# Recognizing a shallow, mostly nonpolar site on RidA

Leucine, alanine and glycine give a binder little to grip by way of side-chain polarity. The site considered here, on the enamine deaminase RidA (YjgF/YER057c/UK114 family) from Actinomycetes, is rich in these residues, with acidic and aromatic groups among them. The problem is to cover its nonpolar surface while accommodating its charges and backbone groups.

Target sequence: MPTTETSGTTRINPSSWNLALGFDQAQLRPAPTRLLTCAGQGSVDRDGRLVHEGDVTAQIALAVENVEDLLHRAGMDLGDVLQLTVHATDVDAVLAGYGLIAERFAPATPPATLVGVARLAVPGMLVEITATAGR

Starting minibinder, 92 residues: HLRELFAEIMERLEEAAEKFRRGEMDAKTLLDIMAEDLLELREYADKDRRSRRIFLEMQRAFYIMMAAELSGNDEQVYRSAKDFIDEYRRNN

A model of the two together, with the target as the first chain:
Amino acid sequence: MPTTETSGTTRINPSSWNLALGFDQAQLRPAPTRLLTCAGQGSVDRDGRLVHEGDVTAQIALAVENVEDLLHRAGMDLGDVLQLTVHATDVDAVLAGYGLIAERFAPATPPATLVGVARLAVPGMLVEITATAGR
Amino acid sequence: HLRELFAEIMERLEEAAEKFRRGEMDAKTLLDIMAEDLLELREYADKDRRSRRIFLEMQRAFYIMMAAELSGNDEQVYRSAKDFIDEYRRNN
């Protein structure tokens, strides 16, 4: 991954089990001059209404699009993401669909956590993605 | 050249999936074999659009299989591997 493996980023993986999953266990990057912190993004339209109720795959896709929109408005892109946290009400369902996330963040493959929660604040929301980014 | 590599990967994966279906291999071993194949394909994914598409499709199947293995759903583990191989052969 030439752009994400430049002299500026060191990927730290004490073992190889995670590499097929499309994330690094740690990344050491130069300190960014600008740091972006995002609120959790889920499957909401521009009016903040839940869309794709009951559809984990579609909710994952829109959550990532909403993260990307925040990055673009800040002059950044998905390659600038430093860390992801993915919150799921059904961990197994989101894990089965996680390839959609891994695909969108490749080749940068930032450190990531998938964690289960009892519920998300928006009724019907199945997944919520929190990102930090820096350039 | 890459077509031959992909054919070899699919053949190895199919053999492993059939051993798993017959009870001759556990799900974790099948997933380990698939993970090694993913790592091999990753070397080409930045260099070739077809390789990138195949890598991403395989990774998606791998995630479905991982979730199925964690929930004890052996039928889904097998079916997802088989469906990926069949789809690859249908399209390539």

Every structure and every statement about binding here comes from computation, not measurement. Each variant is built from and compared with the reference, the leading design at that point. Mutations are always in the binder, whose second and third helices face the target.

## 1. Position 64

The mutation is I to E at position 64, where the isoleucine in helix 3 rests against target A96. Predicted binding is about the same, and the reference stands. The glutamate only grazes A96, which suggests that this nonpolar contact contributes little.

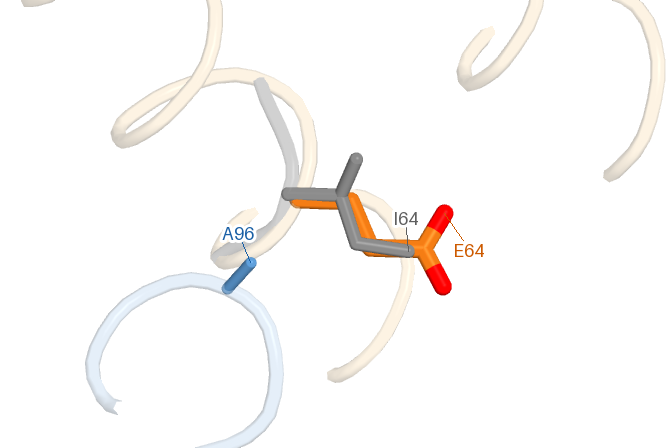
I to E at position 64 beside target A96, with the old side chain gray, the new one orange and target residues blue. Each close-up shows one of several predicted models, with close polar atoms joined by dashes; the text counts only contacts that most of the models share.

## 2. Position 35

Next comes A to R at position 35, in helix 2, where the alanine scarcely reaches target A20. The variant is far more likely to bind, by the model, and becomes the reference. The arginine brushes target S16, W17 and A20, while binder L39 gains contact with target A20 and binder R42 with target L19. The longer side chain may help seat helix 2, though its own light contacts hardly explain so large a gain.

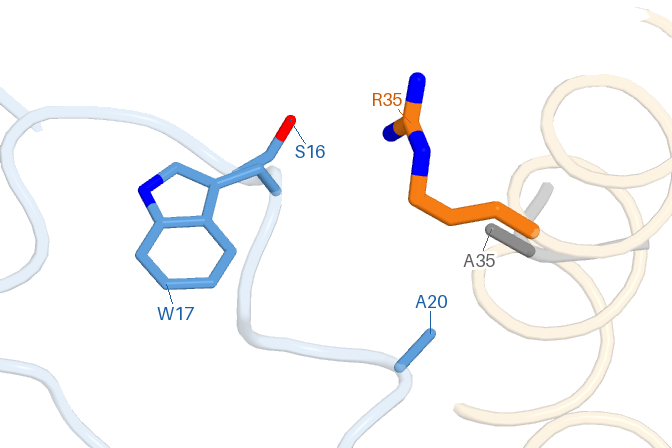
A to R at position 35, with target S16, W17 and A20.

## 3. Position 66

M to L at position 66 replaces a helix 3 methionine that spans target L21 and L95. The model finds binding about equally likely, so methionine stays. Leucine keeps only the L95 contact, and reaching L21 from here appears optional.

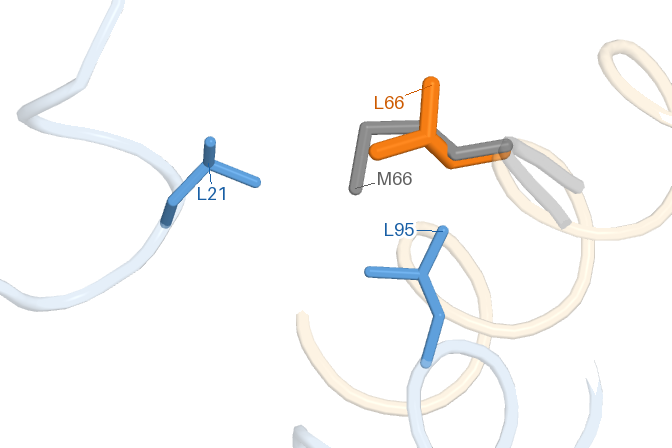
M to L at position 66, with target L21 and L95.

## 4. Positions 56, 59 and 70

Helix 3 receives L to F at position 56, Q to R at 59 and L to Y at 70. Binder L56 lies against target E103, Q59 hydrogen-bonds to the backbone of target A20, and L70 skims target D92 and L95.

This variant is predicted to bind more tightly, and all three mutations carry forward. F56 extends to target A106, R59 keeps the hydrogen bond and adds target L21, and Y70 settles against L95. Nearby, binder R42 gains a hydrogen bond to the target L19 backbone and F55 meets A20, which L38 and L39 release. Larger side chains may cover more surface, but none can be credited alone.

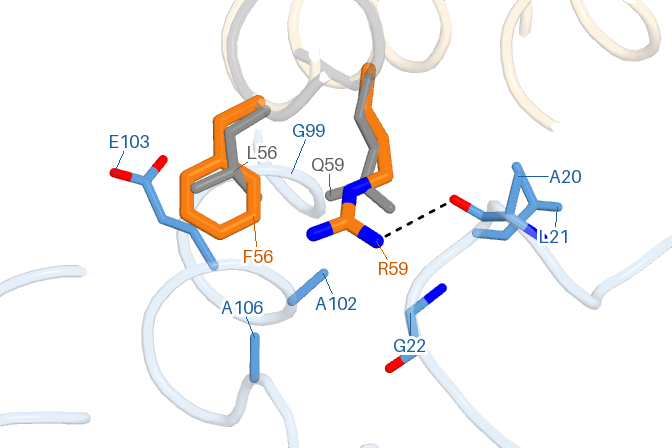
Q to R at position 59 and L to F at 56, with target A20, L21, G22, G99, A102, E103 and A106.

## 5. Positions 60 and 62

Here the mutations are R to L at position 60 and F to E at 62. The arginine lies over target G99 and L100 and forms a salt bridge with E103; the phenylalanine contacts target L21. Binding is far less likely, by the model, which cannot place the binder reliably. The pair is dropped. Losing the ion pair or putting a carboxylate beside a leucine could each be costly.

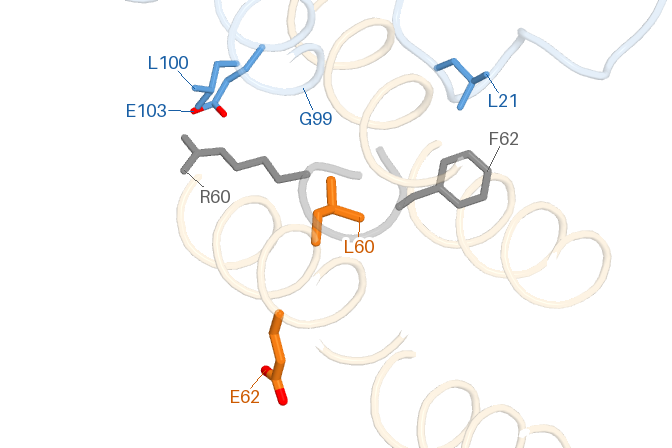
R to L at position 60 and F to E at 62, overlaid on the reference pose, with target L21, G99, L100 and E103.

## 6. Positions 35, 56 and 59

This variant combines R to L at position 35, F to L at 56 and R to Q at 59. In the reference, R35 lies against target W17 and hydrogen-bonds to its backbone, F56 contacts target E103 and A106, and R59 engages target A20 and L21.

Predicted binding holds level, and the reference is kept. L35 still covers W17, L56 retains E103, and Q59 preserves the bond to the A20 backbone. Nonpolar contact may therefore suffice at position 35, and the extra reach of F56 and R59 seems dispensable in this combination.

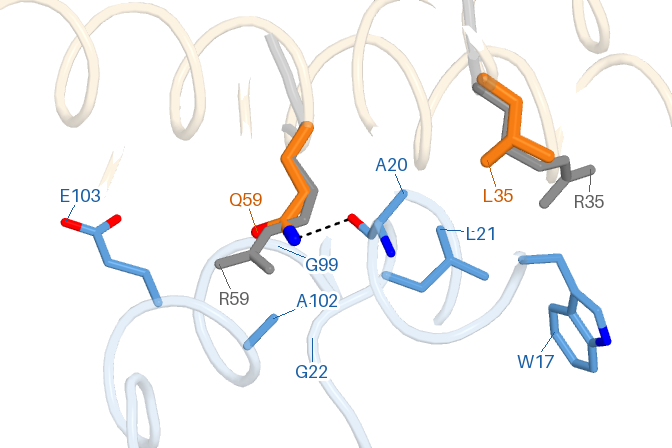
R to Q at position 59 and R to L at 35, with target W17, A20, L21, G22, G99, A102 and E103.

## 7. Position 70

Y to F at position 70 removes the hydroxyl from a ring that leans on target L95. The prediction is essentially unchanged, and tyrosine remains. Phenylalanine makes the same contact, so the hydroxyl probably adds little.

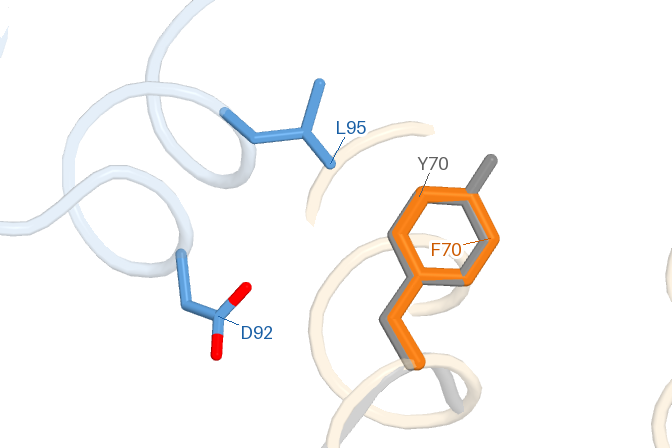
Y to F at position 70, with target D92 and L95.

## 8. Positions 42 and 55

The mutations are R to K at position 42 and F to L at 55. The arginine contacts target L19 and hydrogen-bonds to its backbone, while the phenylalanine sits against target A20. By the model, this variant is much less likely to bind, and it is set aside without a dependable pose. Both substitutions look conservative, but each trades a flat group for a smaller one of different shape, and either might disturb the fit.

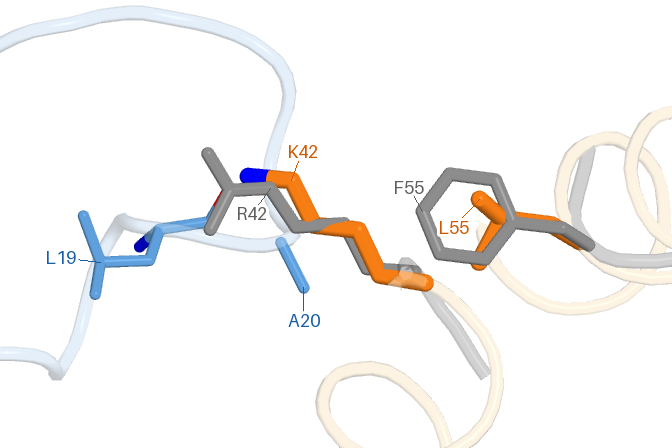
R to K at position 42 and F to L at 55, overlaid on the reference pose, with target L19 and A20.

## 9. Positions 35, 63 and 67

R to E at position 35 accompanies Y to L at 63 and A to V at 67. Binder R35 engages target W17. Y63 hydrogen-bonds to the target L21 backbone and contacts L21, L95, Y98 and G99, while A67 fits against target D92, L95 and A96.

The variant is far less likely to bind, by the model, and is discarded. No trustworthy complex emerges. Charge reversal, loss of a broad ring and added bulk in a close fit are all plausible causes.

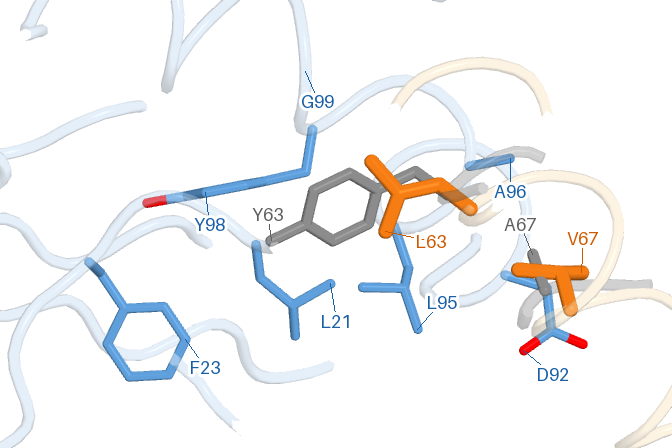
Y to L at position 63 and A to V at 67, with target L21, F23, D92, L95, A96, Y98 and G99.

## 10. Positions 56 and 63

F to Y at position 56 alters the ring against target E103 and A106, and Y to L at 63 replaces the ring spanning target L21, L95, Y98 and G99. Predicted binding is much weaker, so the reference holds. Y56 keeps only E103. L63 contacts just target A96 and Y98, with no backbone hydrogen bond, and binder R60 leaves target G99 and L100. Leucine probably cannot bridge the surface that the ring covers, although Y56 may share the cost.

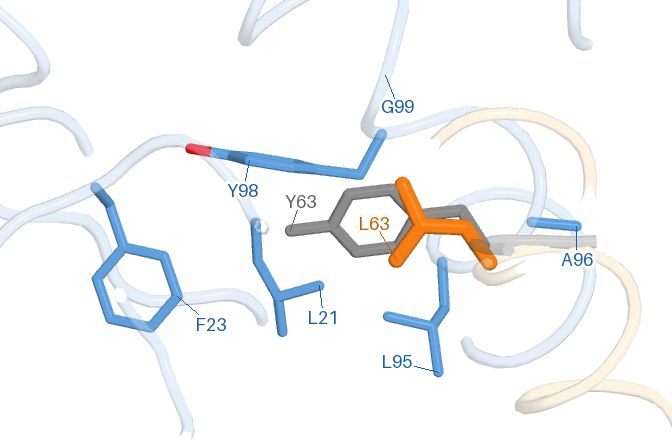
Y to L at position 63, with target L21, F23, L95, A96, Y98 and G99.

## 11. Positions 55 and 59

This variant carries F to W at position 55 and R to F at 59. Both original residues engage target A20, F55 by nonpolar contact and R59 through a backbone hydrogen bond; R59 also touches target L21. The model rates binding far less likely and leaves the pose uncertain, so neither mutation is kept. Phenylalanine cannot donate that bond, and tryptophan may crowd its neighbors.

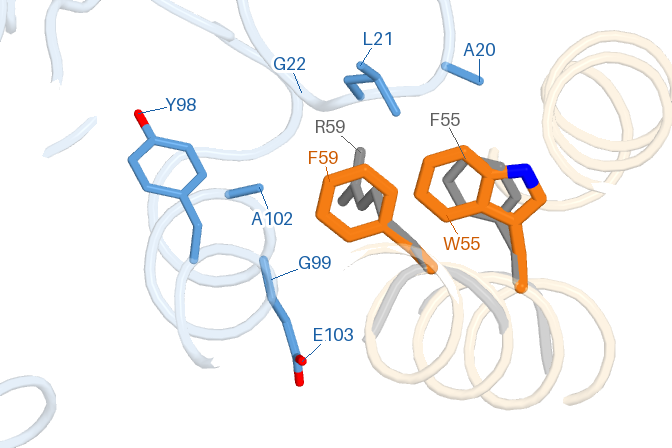
R to F at position 59 and F to W at 55, overlaid on the reference pose, with target A20, L21, G22, Y98, G99, A102 and E103.

## 12. Positions 25, 39 and 64

M to L at position 25 joins L to V at 39 and I to E at 64. Binder M25, in a loop, has no lasting target contact; L39 touches target L19, and I64 target A96.

Binding is predicted to be comparable, and the reference continues. L25 stays clear, V39 meets target A20, and E64 only skims A96. Binder L38 and M66 gain contacts as R42 loses its backbone hydrogen bond and F55 leaves A20, suggesting that this region allows alternative arrangements.

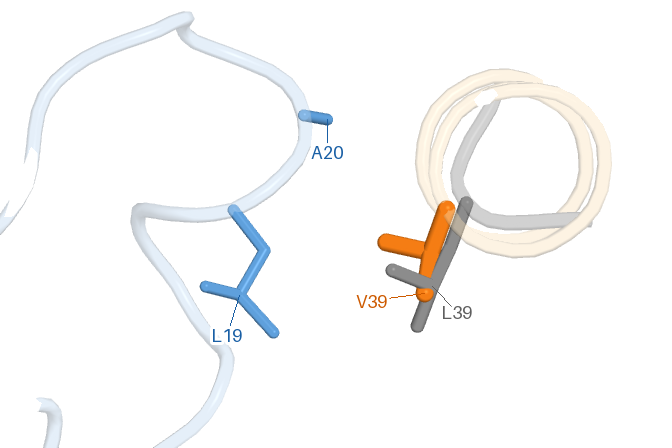
L to V at position 39, with target L19 and A20.

## 13. Positions 55 and 63

F to W at position 55, beside target A20, is paired with Y to M at 63, where tyrosine links target L21 with L95, Y98 and G99. The variant is much less likely to bind, by the model, and is not retained. Its placement is unresolved. Flexible methionine may be a poor substitute for a flat ring, but W55 also appears in variant 11 and could be responsible.

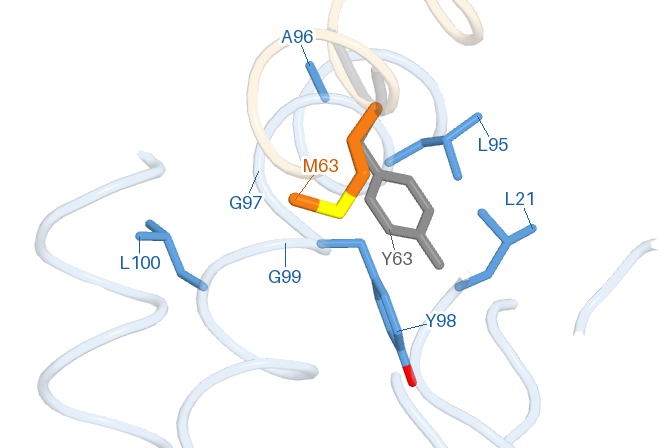
Y to M at position 63, overlaid on the reference pose, with target L21, L95, A96, G97, Y98, G99 and L100.

## 14. Positions 35 and 60

R to L at position 35 and R to N at 60 remove the arginine engaging target W17 and the one that covers target G99 and L100 and pairs with E103. Binding remains about as likely, by the model, and the reference is unchanged. L35 contacts target W17 and L21, whereas N60 only brushes target A96, G99 and L100. The salt bridge thus seems expendable here, which points toward E62, or leucine itself at 60, as the difficulty in variant 5.

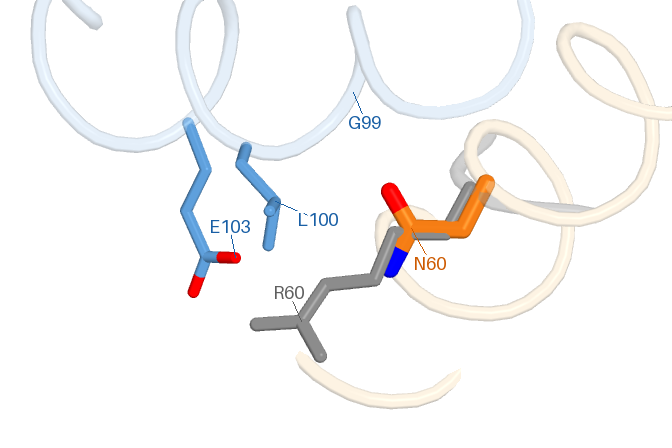
R to N at position 60, with target G99, L100 and E103.

## 15. Positions 20 and 59

The mutations are F to V at position 20 and R to Q at 59. Binder F20, in helix 1, makes no persistent target contact; R59 bonds to the target A20 backbone and touches L21.

Tighter binding is predicted, and this variant becomes the reference. V20 stays off the target, and Q59 keeps the hydrogen bond. Binder L38 and L39 regain target A20 and M66 regains L21, while R42 loses its backbone bond, F55 leaves A20 and A67 leaves target D92. The helices may seat better, but the contacts do not reveal which mutation helps.

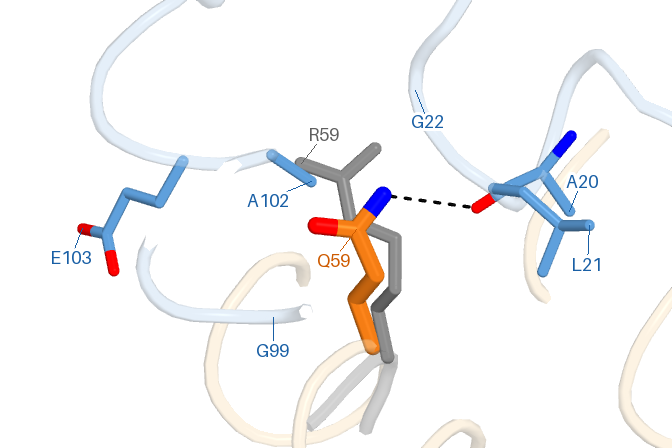
R to Q at position 59, with target A20, L21, G22, G99, A102 and E103.

## 16. Positions 35 and 63

R to F at position 35 and Y to F at 63 remove the groups that hydrogen-bond to the backbone at target W17 and L21, respectively. Predicted binding is similar, so the reference stays. F35 covers target W17, A20 and L21. F63 keeps the tyrosine's nonpolar contacts and adds target A96. Alongside the leucine and methionine variants, this suggests that the ring at 63 matters more than its hydroxyl.

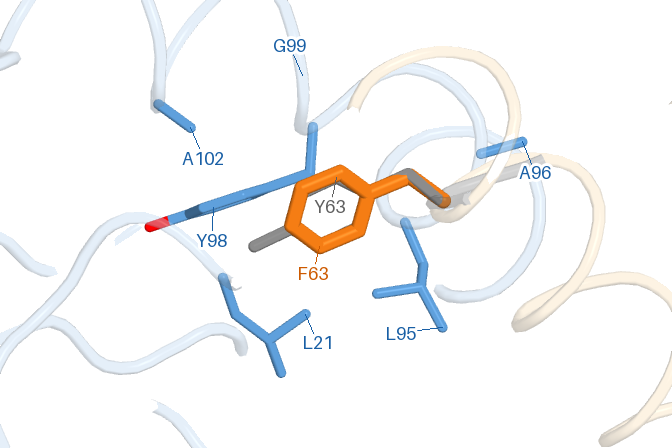
Y to F at position 63, with target L21, L95, A96, Y98, G99 and A102.

## 17. Positions 34 and 63

M to F at position 34 changes a helix 2 residue without stable target contact, while Y to F at 63 again changes the ring between target L21 and Y98. The model sees no appreciable difference in binding, and neither mutation is adopted. F34 makes no stable contact either, and F63 covers the same patch as in variant 16, supporting the inference that an aromatic ring suffices.

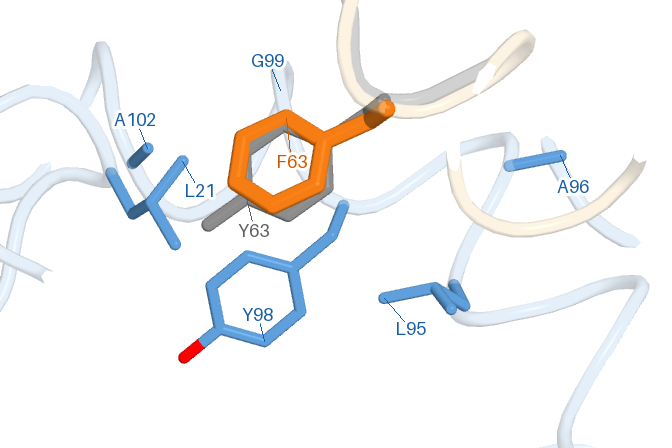
Y to F at position 63, among target L21, L95, A96, Y98, G99 and A102.

## 18. Positions 35, 67 and 71

This variant has R to E at position 35, A to E at 67 and S to A at 71. Binder R35 engages target W17, A67 nestles against target L95 and A96, and S71 grazes target D92.

It is predicted to bind more weakly and is passed over. E35 loses the backbone bond and only brushes target S16, W17 and A20, and A71 has no lasting contact. E67 keeps the alanine's contacts but brings its carboxylate close to D92. Repulsion there and poorer coverage of W17 may both contribute.

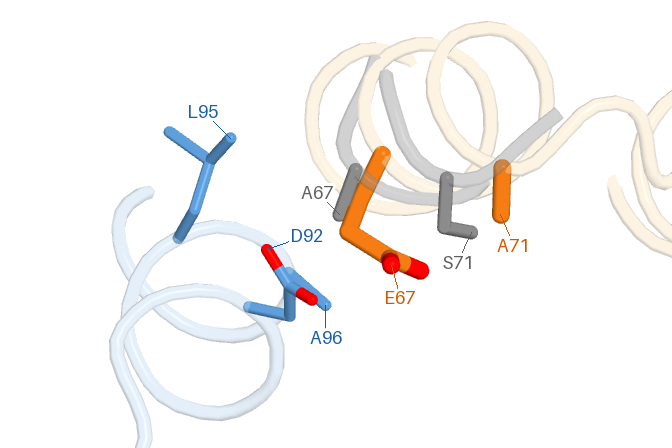
A to E at position 67 and S to A at 71, with target D92, L95 and A96.

## 19. Positions 38, 64 and 67

L to M at position 38 comes with I to M at 64 and A to F at 67. The leucine contacts target A20, the isoleucine target A96, and the alanine target L95 and A96.

Predicted binding is far weaker, and the reference is retained. M38 keeps A20, M64 scarcely reaches A96, and F67 meets target D92 and A96 but loses L95. Since position 64 tolerates even glutamate, bulk at 67 is a likely cause, though it is never tested alone.

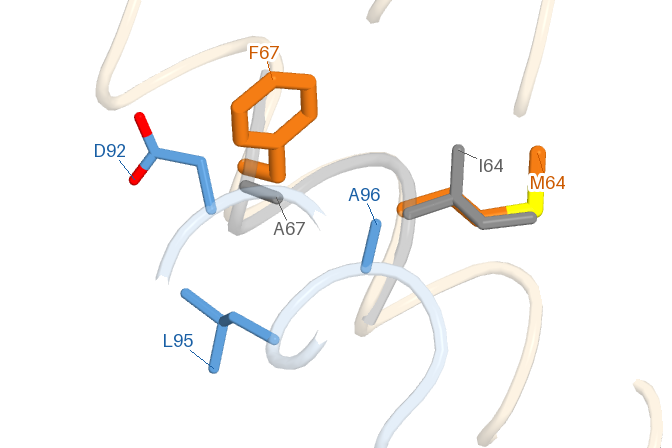
A to F at position 67 and I to M at 64, with target D92, L95 and A96.

## The resulting design

The best design is variant 15, which has a confidently modelled interface and is far more likely to bind than the start, by the model. It carries F to V at position 20, A to R at 35, L to F at 56 and L to Y at 70.

Final sequence: HLRELFAEIMERLEEAAEKVRRGEMDAKTLLDIMREDLLELREYADKDRRSRRIFFEMQRAFYIMMAAEYSGNDEQVYRSAKDFIDEYRRNN

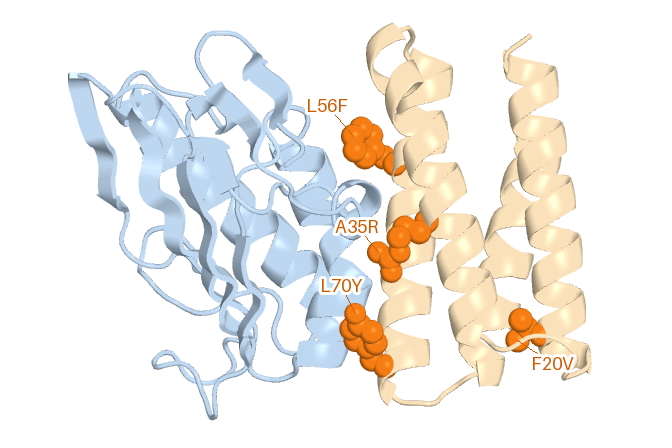
The whole final complex, with the target pale blue, the binder pale orange and side chains that differ from the start as orange spheres.

## What this target asks of a binder

The predictions favor an aromatic ring at binder position 63, tyrosine or phenylalanine, linking target L21 with L95, Y98 and G99. At 35 they favor a substantial side chain that reaches target W17. Arginine there gives the only gain traced to a single mutation, and leucine and phenylalanine serve comparably in combinations.

Around these, the favored binder has glutamine or arginine at 59 to bond with the target A20 backbone, and a small alanine at 67. Nonpolar residues at 38, 39, 62 and 66 and a ring at 70 cover target L19, A20, L21 and L95. Positions 56 and 64 allow some variation, and the salt bridge from 60 to target E103 appears optional.

The predictions disfavor variants with leucine or methionine at 63, larger residues at 67, glutamate at 35 or 62, lysine at 42, phenylalanine at 59, or a replacement for binder F55. Each of these appears only alongside other mutations, so the individual warnings remain inferences.